The target is a phytochrome chromophore attachment site domain-containing protein from Cyanophyceae.

Target sequence: MMNSSKRGLSEVLSRITNKLQQDSLVNDALHELRKILNVDRVVLYYFYAQWKGQVTFESLSDRKYSIIGSTGPEECFNLEYAELYLAGRIKLTDDIESATISDCHRDFLRSLQVRSNLVAPVLTNGKLWGLLVAHQCNDVKTWQISDVDSIRQYSHNLSAAPSISEL

Starting minibinder: MTLEERLLEYLKLAFGKKIGQNVFDEFMATGIEMTEEEAEKMLKKVVFNSDYPERLYEAAKKGDEEKYRKILKELIEDMIKAIEELKQ

Computed backbone of the complex, before any changes:
């Protein structure tokens, strides 16, 4: 017999995932961004609770890179890192193997086949809705400043998407 | 947009508004001259690909002013060093 809390959360996350799938602004933004960055994966990571989230949308170069439904290891991060995203920070990691990140965080990224990581916040109505994340999986990518400009612009555009800006 | 205005924007994207402004003010006070290409390469290497944002934010949140100033000085020195290495 399923726990009603777990079943209720699962239904909420399914609705949000379906809502995003039906939103042409979201679909176009992630596919366009993936092509512009020339990377393997771009995802939306939705926060359903403080620093607890799930991958709810993805654009992929190959289905083998799918991580839809994956949850992050909130225990690997302290609140300070999450609050930087609320403040609008963008995080750039060319190579997770040489990055100054915790072993816990590195192991999580490895489990998702991540080599390079670029993260921008999706902010709406003064709240951190989630993260827009780009991954290179097949090789190391050296990010350019133009990549920061691109993910910033697409994250801003997503803040107005109906599936994101409407409760 | 001037190079200085763009630099401030990127520092705010890396550190957040308050800490980013502080980093900008301290860096500009050094008087270092740089090209747009030098600034972008420094930003990639020292600012965006580092843990300085996390370290400064943590120190600021704890109210550890001595640690914050030490980390900030370290960051400014690395930023200057990165630009100077590109000029060689």

The structures and binding effects described here are a prediction model's presumably sensible guesses, not measurements.

## Variant 1

The binder mutations p.Asp51Thr/p.Glu54Tyr/p.Tyr57Leu are predicted to be very harmful, so the starting design remains the incumbent, the best so far and the base for the next variant. In helix 4, Tyr54 trades salt bridges with target Arg89 and Lys91 for hydrogen bonds to Asn78 and Glu80, while Leu57 loses a hydrogen bond to target Glu83. Loop residue Thr51 still touches target Thr100, making helix 4 the likelier culprit.

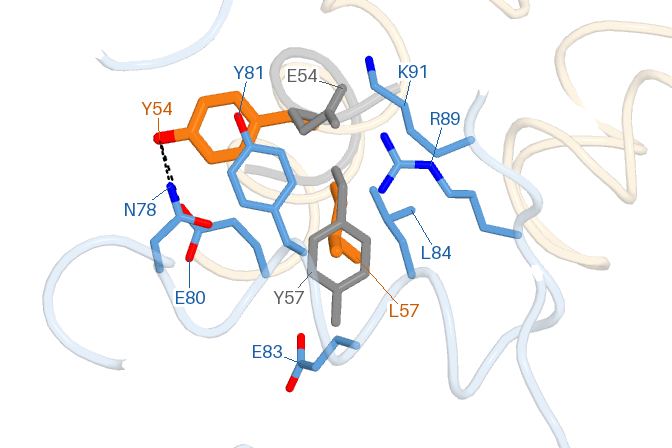
Binder p.Glu54Tyr/p.Tyr57Leu (old side chains gray, new orange) beside target Glu80, Glu83, Arg89 and Lys91 (blue). These views use one predicted model apiece and draw its polar contacts as dashes; the text follows the consensus of the predictions, so the two can differ.

## Variant 2

With p.Tyr10Asp/p.Ala14Leu/p.Glu58Leu, the design is less likely to bind, by the model. Tyr10, in binder helix 1, hydrogen-bonds to target Asp149. Aspartate puts a like charge there instead, and repulsion may outweigh Leu58's new packing against target Glu80 and Tyr81.

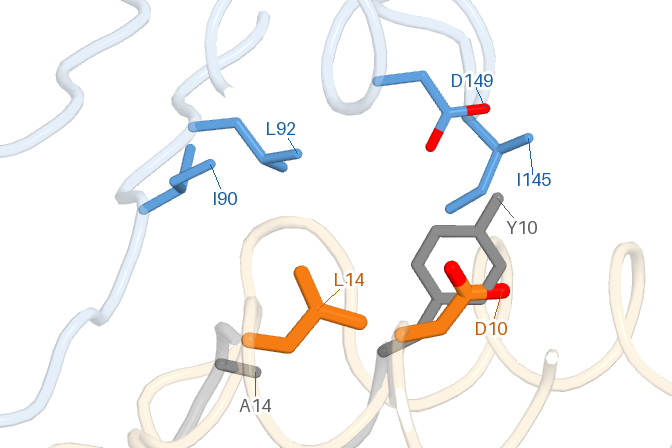
Binder p.Tyr10Asp/p.Ala14Leu with target Ile90, Ile145 and Asp149.

## Variant 3

The combination p.Leu13Asn/p.Leu43Val/p.Glu54Trp is predicted to be very harmful. Asn13 in helix 1 keeps the backbone hydrogen bond to target Ile90 but sets a polar amide against that hydrophobic residue. Trp54, being neutral, forfeits the salt bridges. Either could hurt.

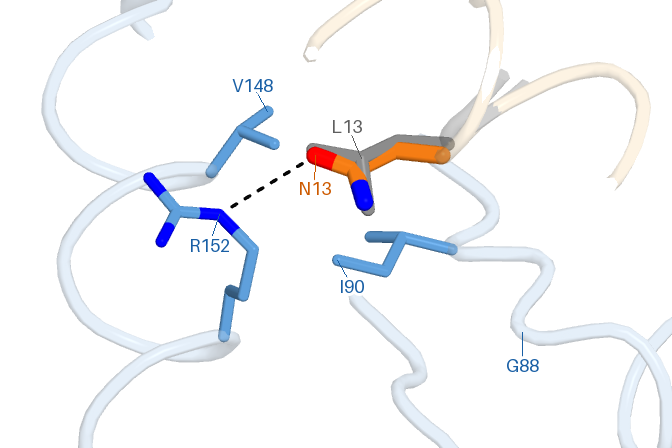
Binder p.Leu13Asn near target Ile90 and Arg152.

## Variant 4

By the model, p.Phe15Ile/p.Leu43Phe/p.Glu58Arg/p.Lys61Gln makes binding less likely. In helix 4, Gln61 gives up lysine's salt bridge to target Glu83, while Arg58 reaches target Glu80 without forming one. The lost charge pair may contribute.

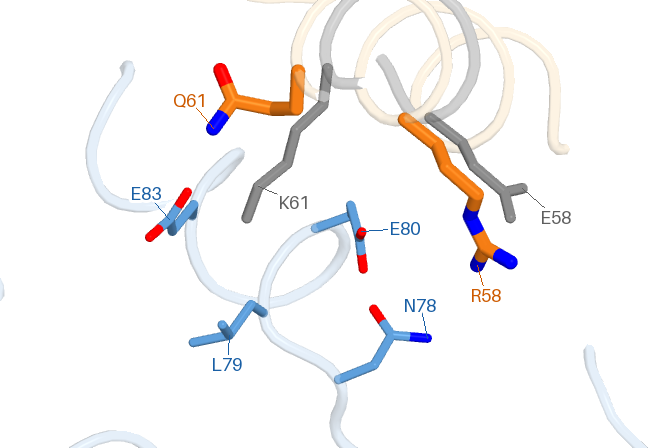
Binder p.Glu58Arg/p.Lys61Gln beside target Glu80 and Glu83.

## Variant 5

Next, p.Tyr10Met/p.Glu40Phe/p.Asn49Phe is predicted to be harmful. Binder loop residue Asn49 hydrogen-bonds to both the side chain and backbone of target Asp94, which a phenyl ring cannot do. Met10 likewise drops the bond to target Asp149. Broader packing by Phe40 apparently does not compensate.

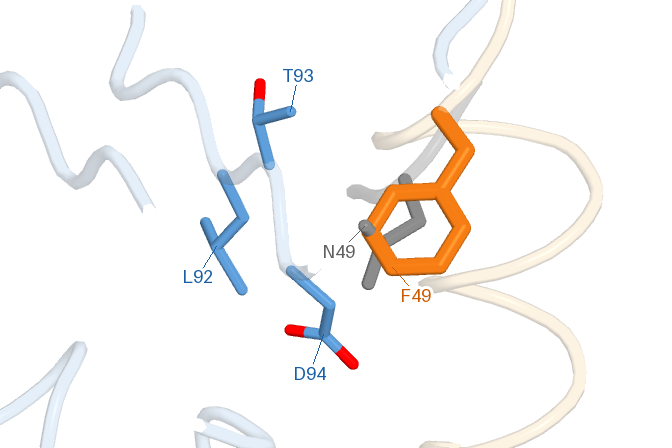
Binder p.Asn49Phe with target Leu92, Thr93 and Asp94.

## Variant 6

A design carrying p.Lys44Asp/p.Asn49His/p.Ser50Thr/p.Tyr57Gly is far less likely to bind, by the model. Asp44 in helix 3 loses lysine's contacts with target Gln144 and Ile145, and His49 no longer rests against target Leu92. Gly57 has no ring to cover target Glu80, Glu83 and Leu84. The losses plausibly add up.

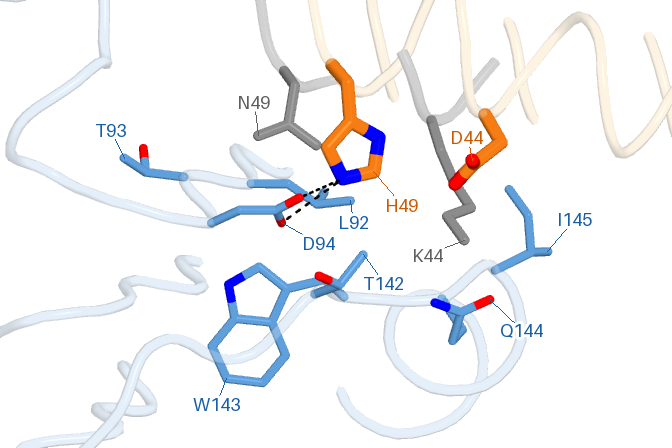
Binder p.Lys44Asp/p.Asn49His near target Leu92, Asp94, Gln144 and Ile145.

## Variant 7

Together, p.Gly16Ala/p.Phe48Tyr/p.Asn49Ser/p.Pro53Gln are predicted to be very harmful. Tyr48 in helix 3 still covers target Leu92, Ile145 and Val148, but brings a hydroxyl to this hydrophobic patch. Ser49 loses the hydrogen bonds to target Asp94. These costs may exceed the value of Gln53's new bonds to target Arg89 and Ile90.

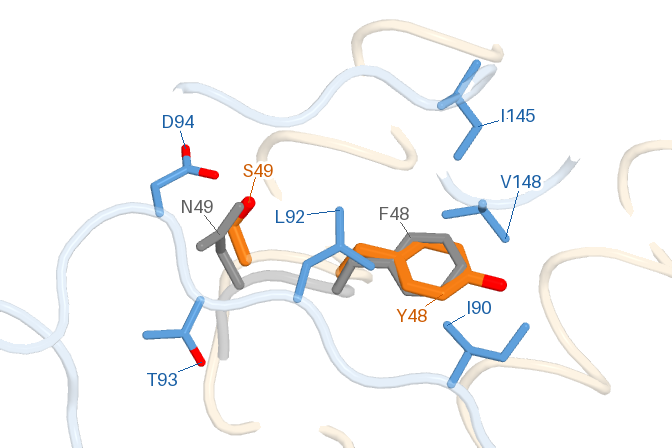
Binder p.Phe48Tyr/p.Asn49Ser with target Leu92, Asp94, Ile145 and Val148.

## Variant 8

Binding becomes less likely, by the model, with p.Glu40Leu/p.Phe48Leu/p.Glu58Arg. Leu48 holds on to target Leu92 but no longer reaches Ile145 or Val148. Arg58 gains a salt bridge to target Glu80, yet the underfilled hydrophobic patch probably matters more.

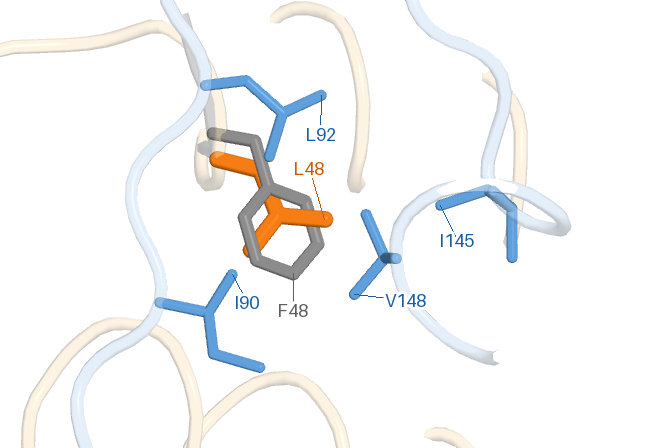
Binder p.Phe48Leu beside target Leu92, Ile145 and Val148.

## Variant 9

The set p.Leu43Arg/p.Glu54Tyr/p.Tyr57Leu is predicted to be very harmful. The model cannot place this binder reliably, so there are no new contacts to explain the result. It does share its helix 4 mutations with variant 1.

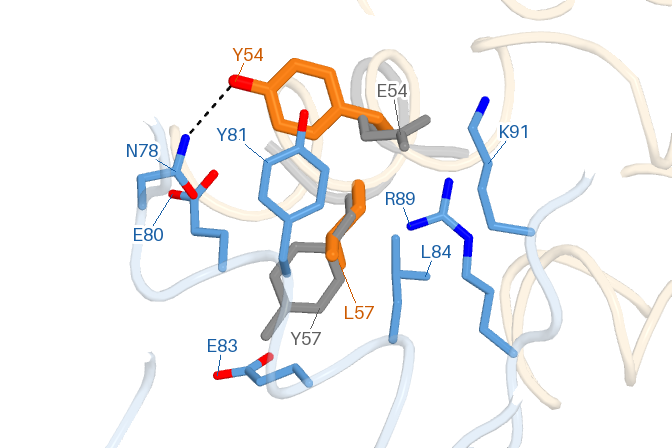
Binder p.Glu54Tyr/p.Tyr57Leu with target Glu80, Glu83, Arg89 and Lys91.

## Variant 10

By the model, p.Glu9Gln/p.Phe15Trp/p.Glu40Lys/p.Glu54Ile leaves the design far less likely to bind. Ile54 still touches target Tyr81 but cannot pair with Arg89 and Lys91. Contacts at the other mutated positions are unchanged, which again suggests that binder position 54 needs its negative charge.

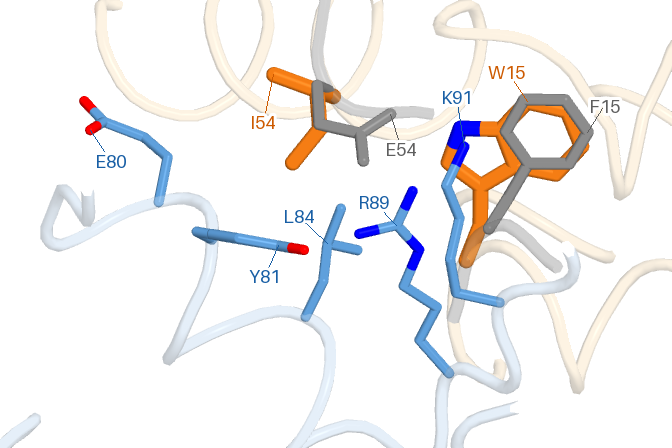
Binder p.Phe15Trp/p.Glu54Ile near target Tyr81, Leu84, Arg89 and Lys91.

## Variant 11

Introducing p.Leu13Thr/p.Glu40Tyr/p.Leu43Phe is predicted to be very harmful. Thr13 stays against target Ile90 and adds a hydrogen bond to Arg152, while Tyr40 bonds to the target backbone. The contacts offer no clear explanation, though threonine has less hydrophobic surface than leucine, and binder Lys44 loses its bond to target Gln144.

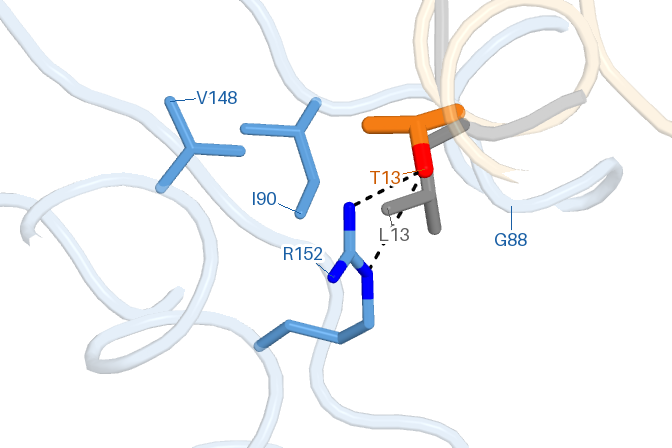
Binder p.Leu13Thr beside target Ile90 and Arg152.

## Variant 12

With p.Leu13Tyr/p.Phe48Leu/p.Glu54Trp, binding is far less likely, by the model. Tyr13, perhaps too bulky, loses both the packing and the backbone bond with target Ile90. Leu48 retains only target Leu92, and Trp54 lacks the salt bridges, so damage probably spreads across the interface.

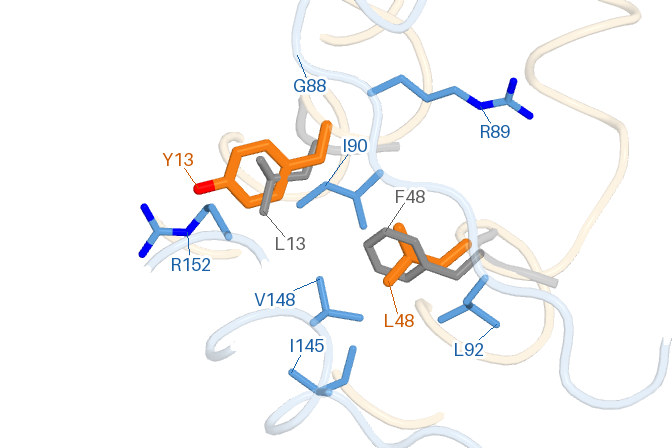
Binder p.Leu13Tyr/p.Phe48Leu with target Ile90, Leu92, Val148 and Arg152.

## Variant 13

The mutations p.Tyr10Ile/p.Leu13Val/p.Phe15Tyr/p.Phe48Leu are predicted to be very harmful. Val13 preserves leucine's contacts, but Ile10 only grazes target Ile145 and Asp149, and Leu48 again falls short of target Ile145 and Val148. Poor coverage of that target helix is a plausible cause.

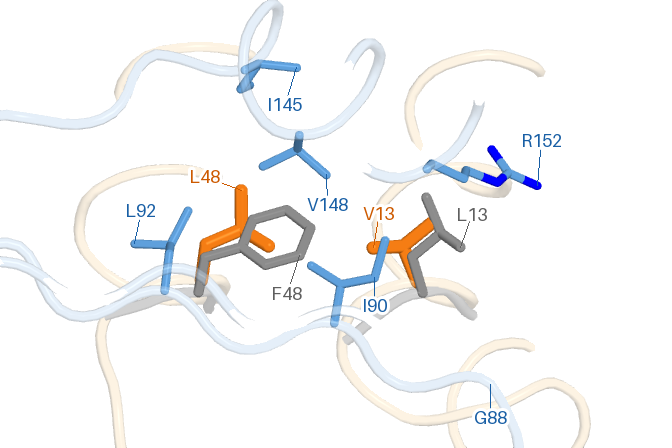
Binder p.Leu13Val/p.Phe48Leu near target Ile90, Leu92, Ile145 and Val148.

## Variant 14

The p.Tyr10Arg/p.Leu13Gln/p.Tyr57His variant is less likely to bind, by the model. Arg10 forms a salt bridge with target Asp149, and His57 keeps tyrosine's partners. The cost may lie with Gln13, which stops packing against target Ile90, or with binder Asn49, which loses some of its hold on target Asp94.

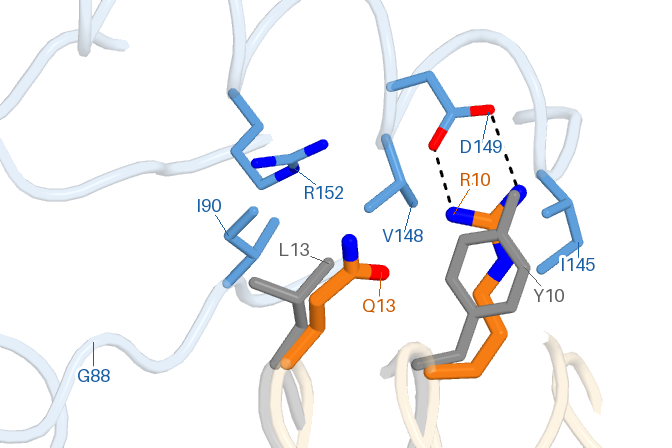
Binder p.Tyr10Arg/p.Leu13Gln beside target Ile90, Asp149 and Arg152.

## Variant 15

The combination p.Tyr10His/p.Lys44His/p.Glu54Asp is predicted to be helpful, and this variant becomes the incumbent. His10 keeps the hydrogen bond to target Asp149, and Asp54 keeps the salt bridges to target Arg89 and Lys91. His44 leaves target Gln144 and Ile145 to lie against Leu92 and hydrogen-bond to Asp94 and the Trp143 backbone. That mix of ring packing and polar bonding may help, although no mutation is tested alone.

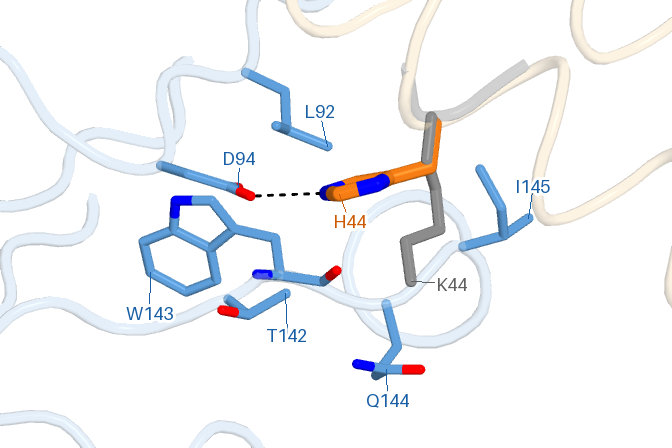
Binder p.Lys44His with target Leu92, Asp94, Trp143 and Gln144.

## Variant 16

Added to the new incumbent, p.Glu40Leu/p.Glu58Tyr/p.Lys62His is predicted to be harmless, but offers no clear gain and is not kept. Leu40 touches target Ile145 as glutamate does. Tyr58 and His62 in helix 4 both gain contact with target Glu80, apparently to little net effect.

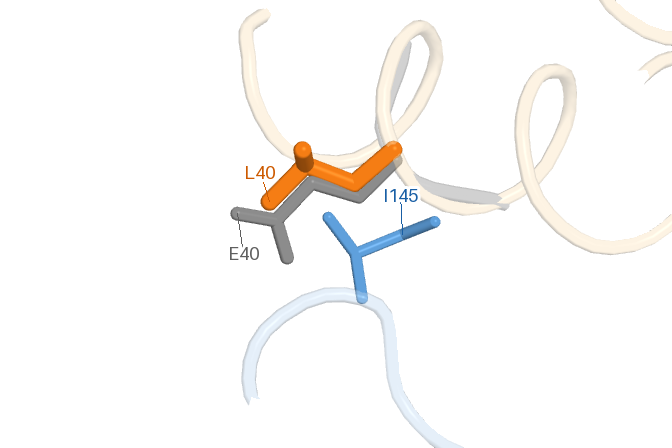
Binder p.Glu40Leu beside target Ile145.

## Variant 17

By the model, p.Glu40His/p.Phe48Trp/p.Asp51Glu makes binding far less likely. His40 and Glu51 keep the old partners, while Trp48 exchanges target Ile145 for Ile90. Binder His44 and Asn49 both lose their packing against target Leu92, suggesting that the larger ring crowds its neighbors.

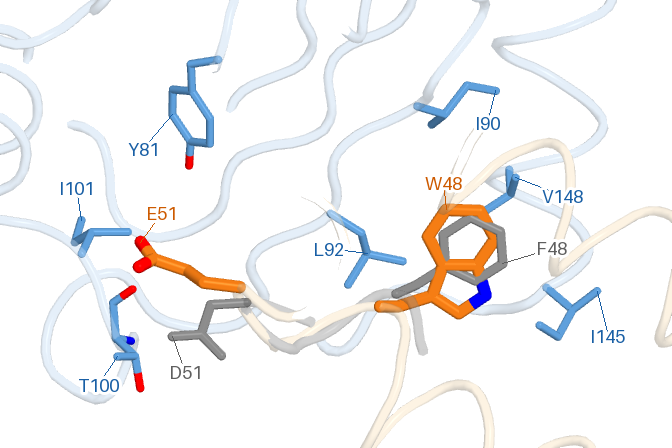
Binder p.Phe48Trp/p.Asp51Glu near target Ile90, Leu92, Thr100 and Ile145.

## Variant 18

With p.Lys17Pro/p.Glu58Ser/p.Glu74Lys/p.Ile80Val, the design is more likely to bind, by the model, and takes over as incumbent. Ser58 hydrogen-bonds to target Glu80, replacing a like-charged glutamate that has no stable contact. Pro17 in helix 2 only brushes target Ala87, and binder Lys74 and Val80 in helix 5 make no lasting target contact. Serine is the visible candidate, but the others could act through the binder's fold.

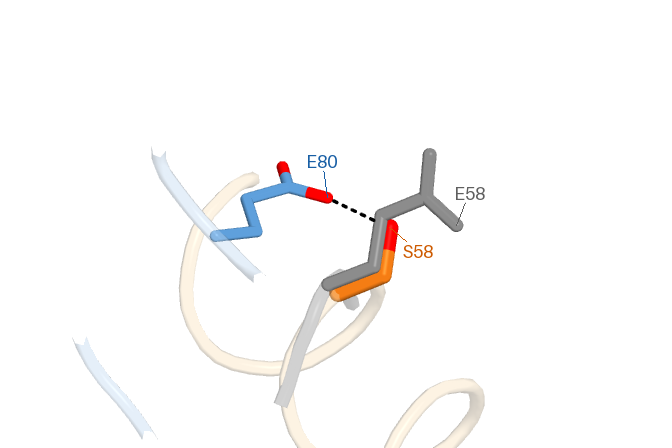
Binder p.Glu58Ser with target Glu80.

## What the target wants

The best design combines the mutations of variants 15 and 18 and is far more likely to bind than the starting design, by the model.

Final sequence: MTLEERLLEHLKLAFGPKIGQNVFDEFMATGIEMTEEEAEKMLHKVVFNSDYPDRLYSAAKKGDEEKYRKILKKLIEDMVKAIEELKQ

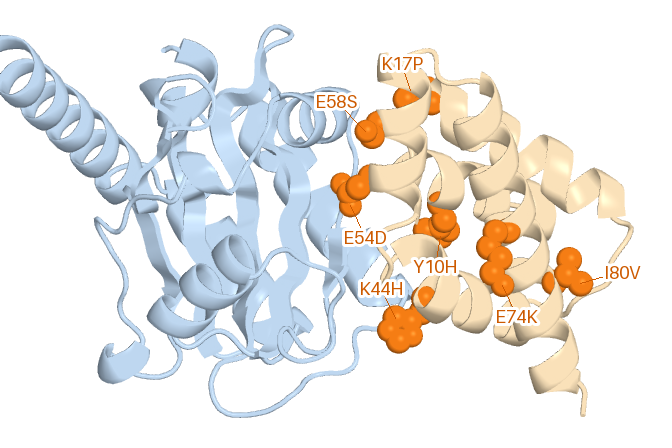
The final complex, with the target pale blue, the binder pale orange and side chains that differ from the start as orange spheres.

Because mutations always come in groups, each position's role is an inference. The predictions favor a closely fitted hydrophobic center, with binder Leu13 against target Ile90 and binder Phe48 across target Leu92, Ile145 and Val148.

Around it, they favor matched polar groups. Binder position 54 should be acidic, to pair with target Arg89 and Lys91. The target's own acids suit hydrogen-bond donors or positive charges: binder His10 for target Asp149, His44 and Asn49 for target Asp94, Tyr57 and Lys61 for target Glu83, and Ser58 for target Glu80.

On the binder, the predictions argue against neutralizing position 54, putting an acid at position 10, or replacing Leu13, Phe48, Asn49 or Tyr57, even in exchange for extra contacts elsewhere.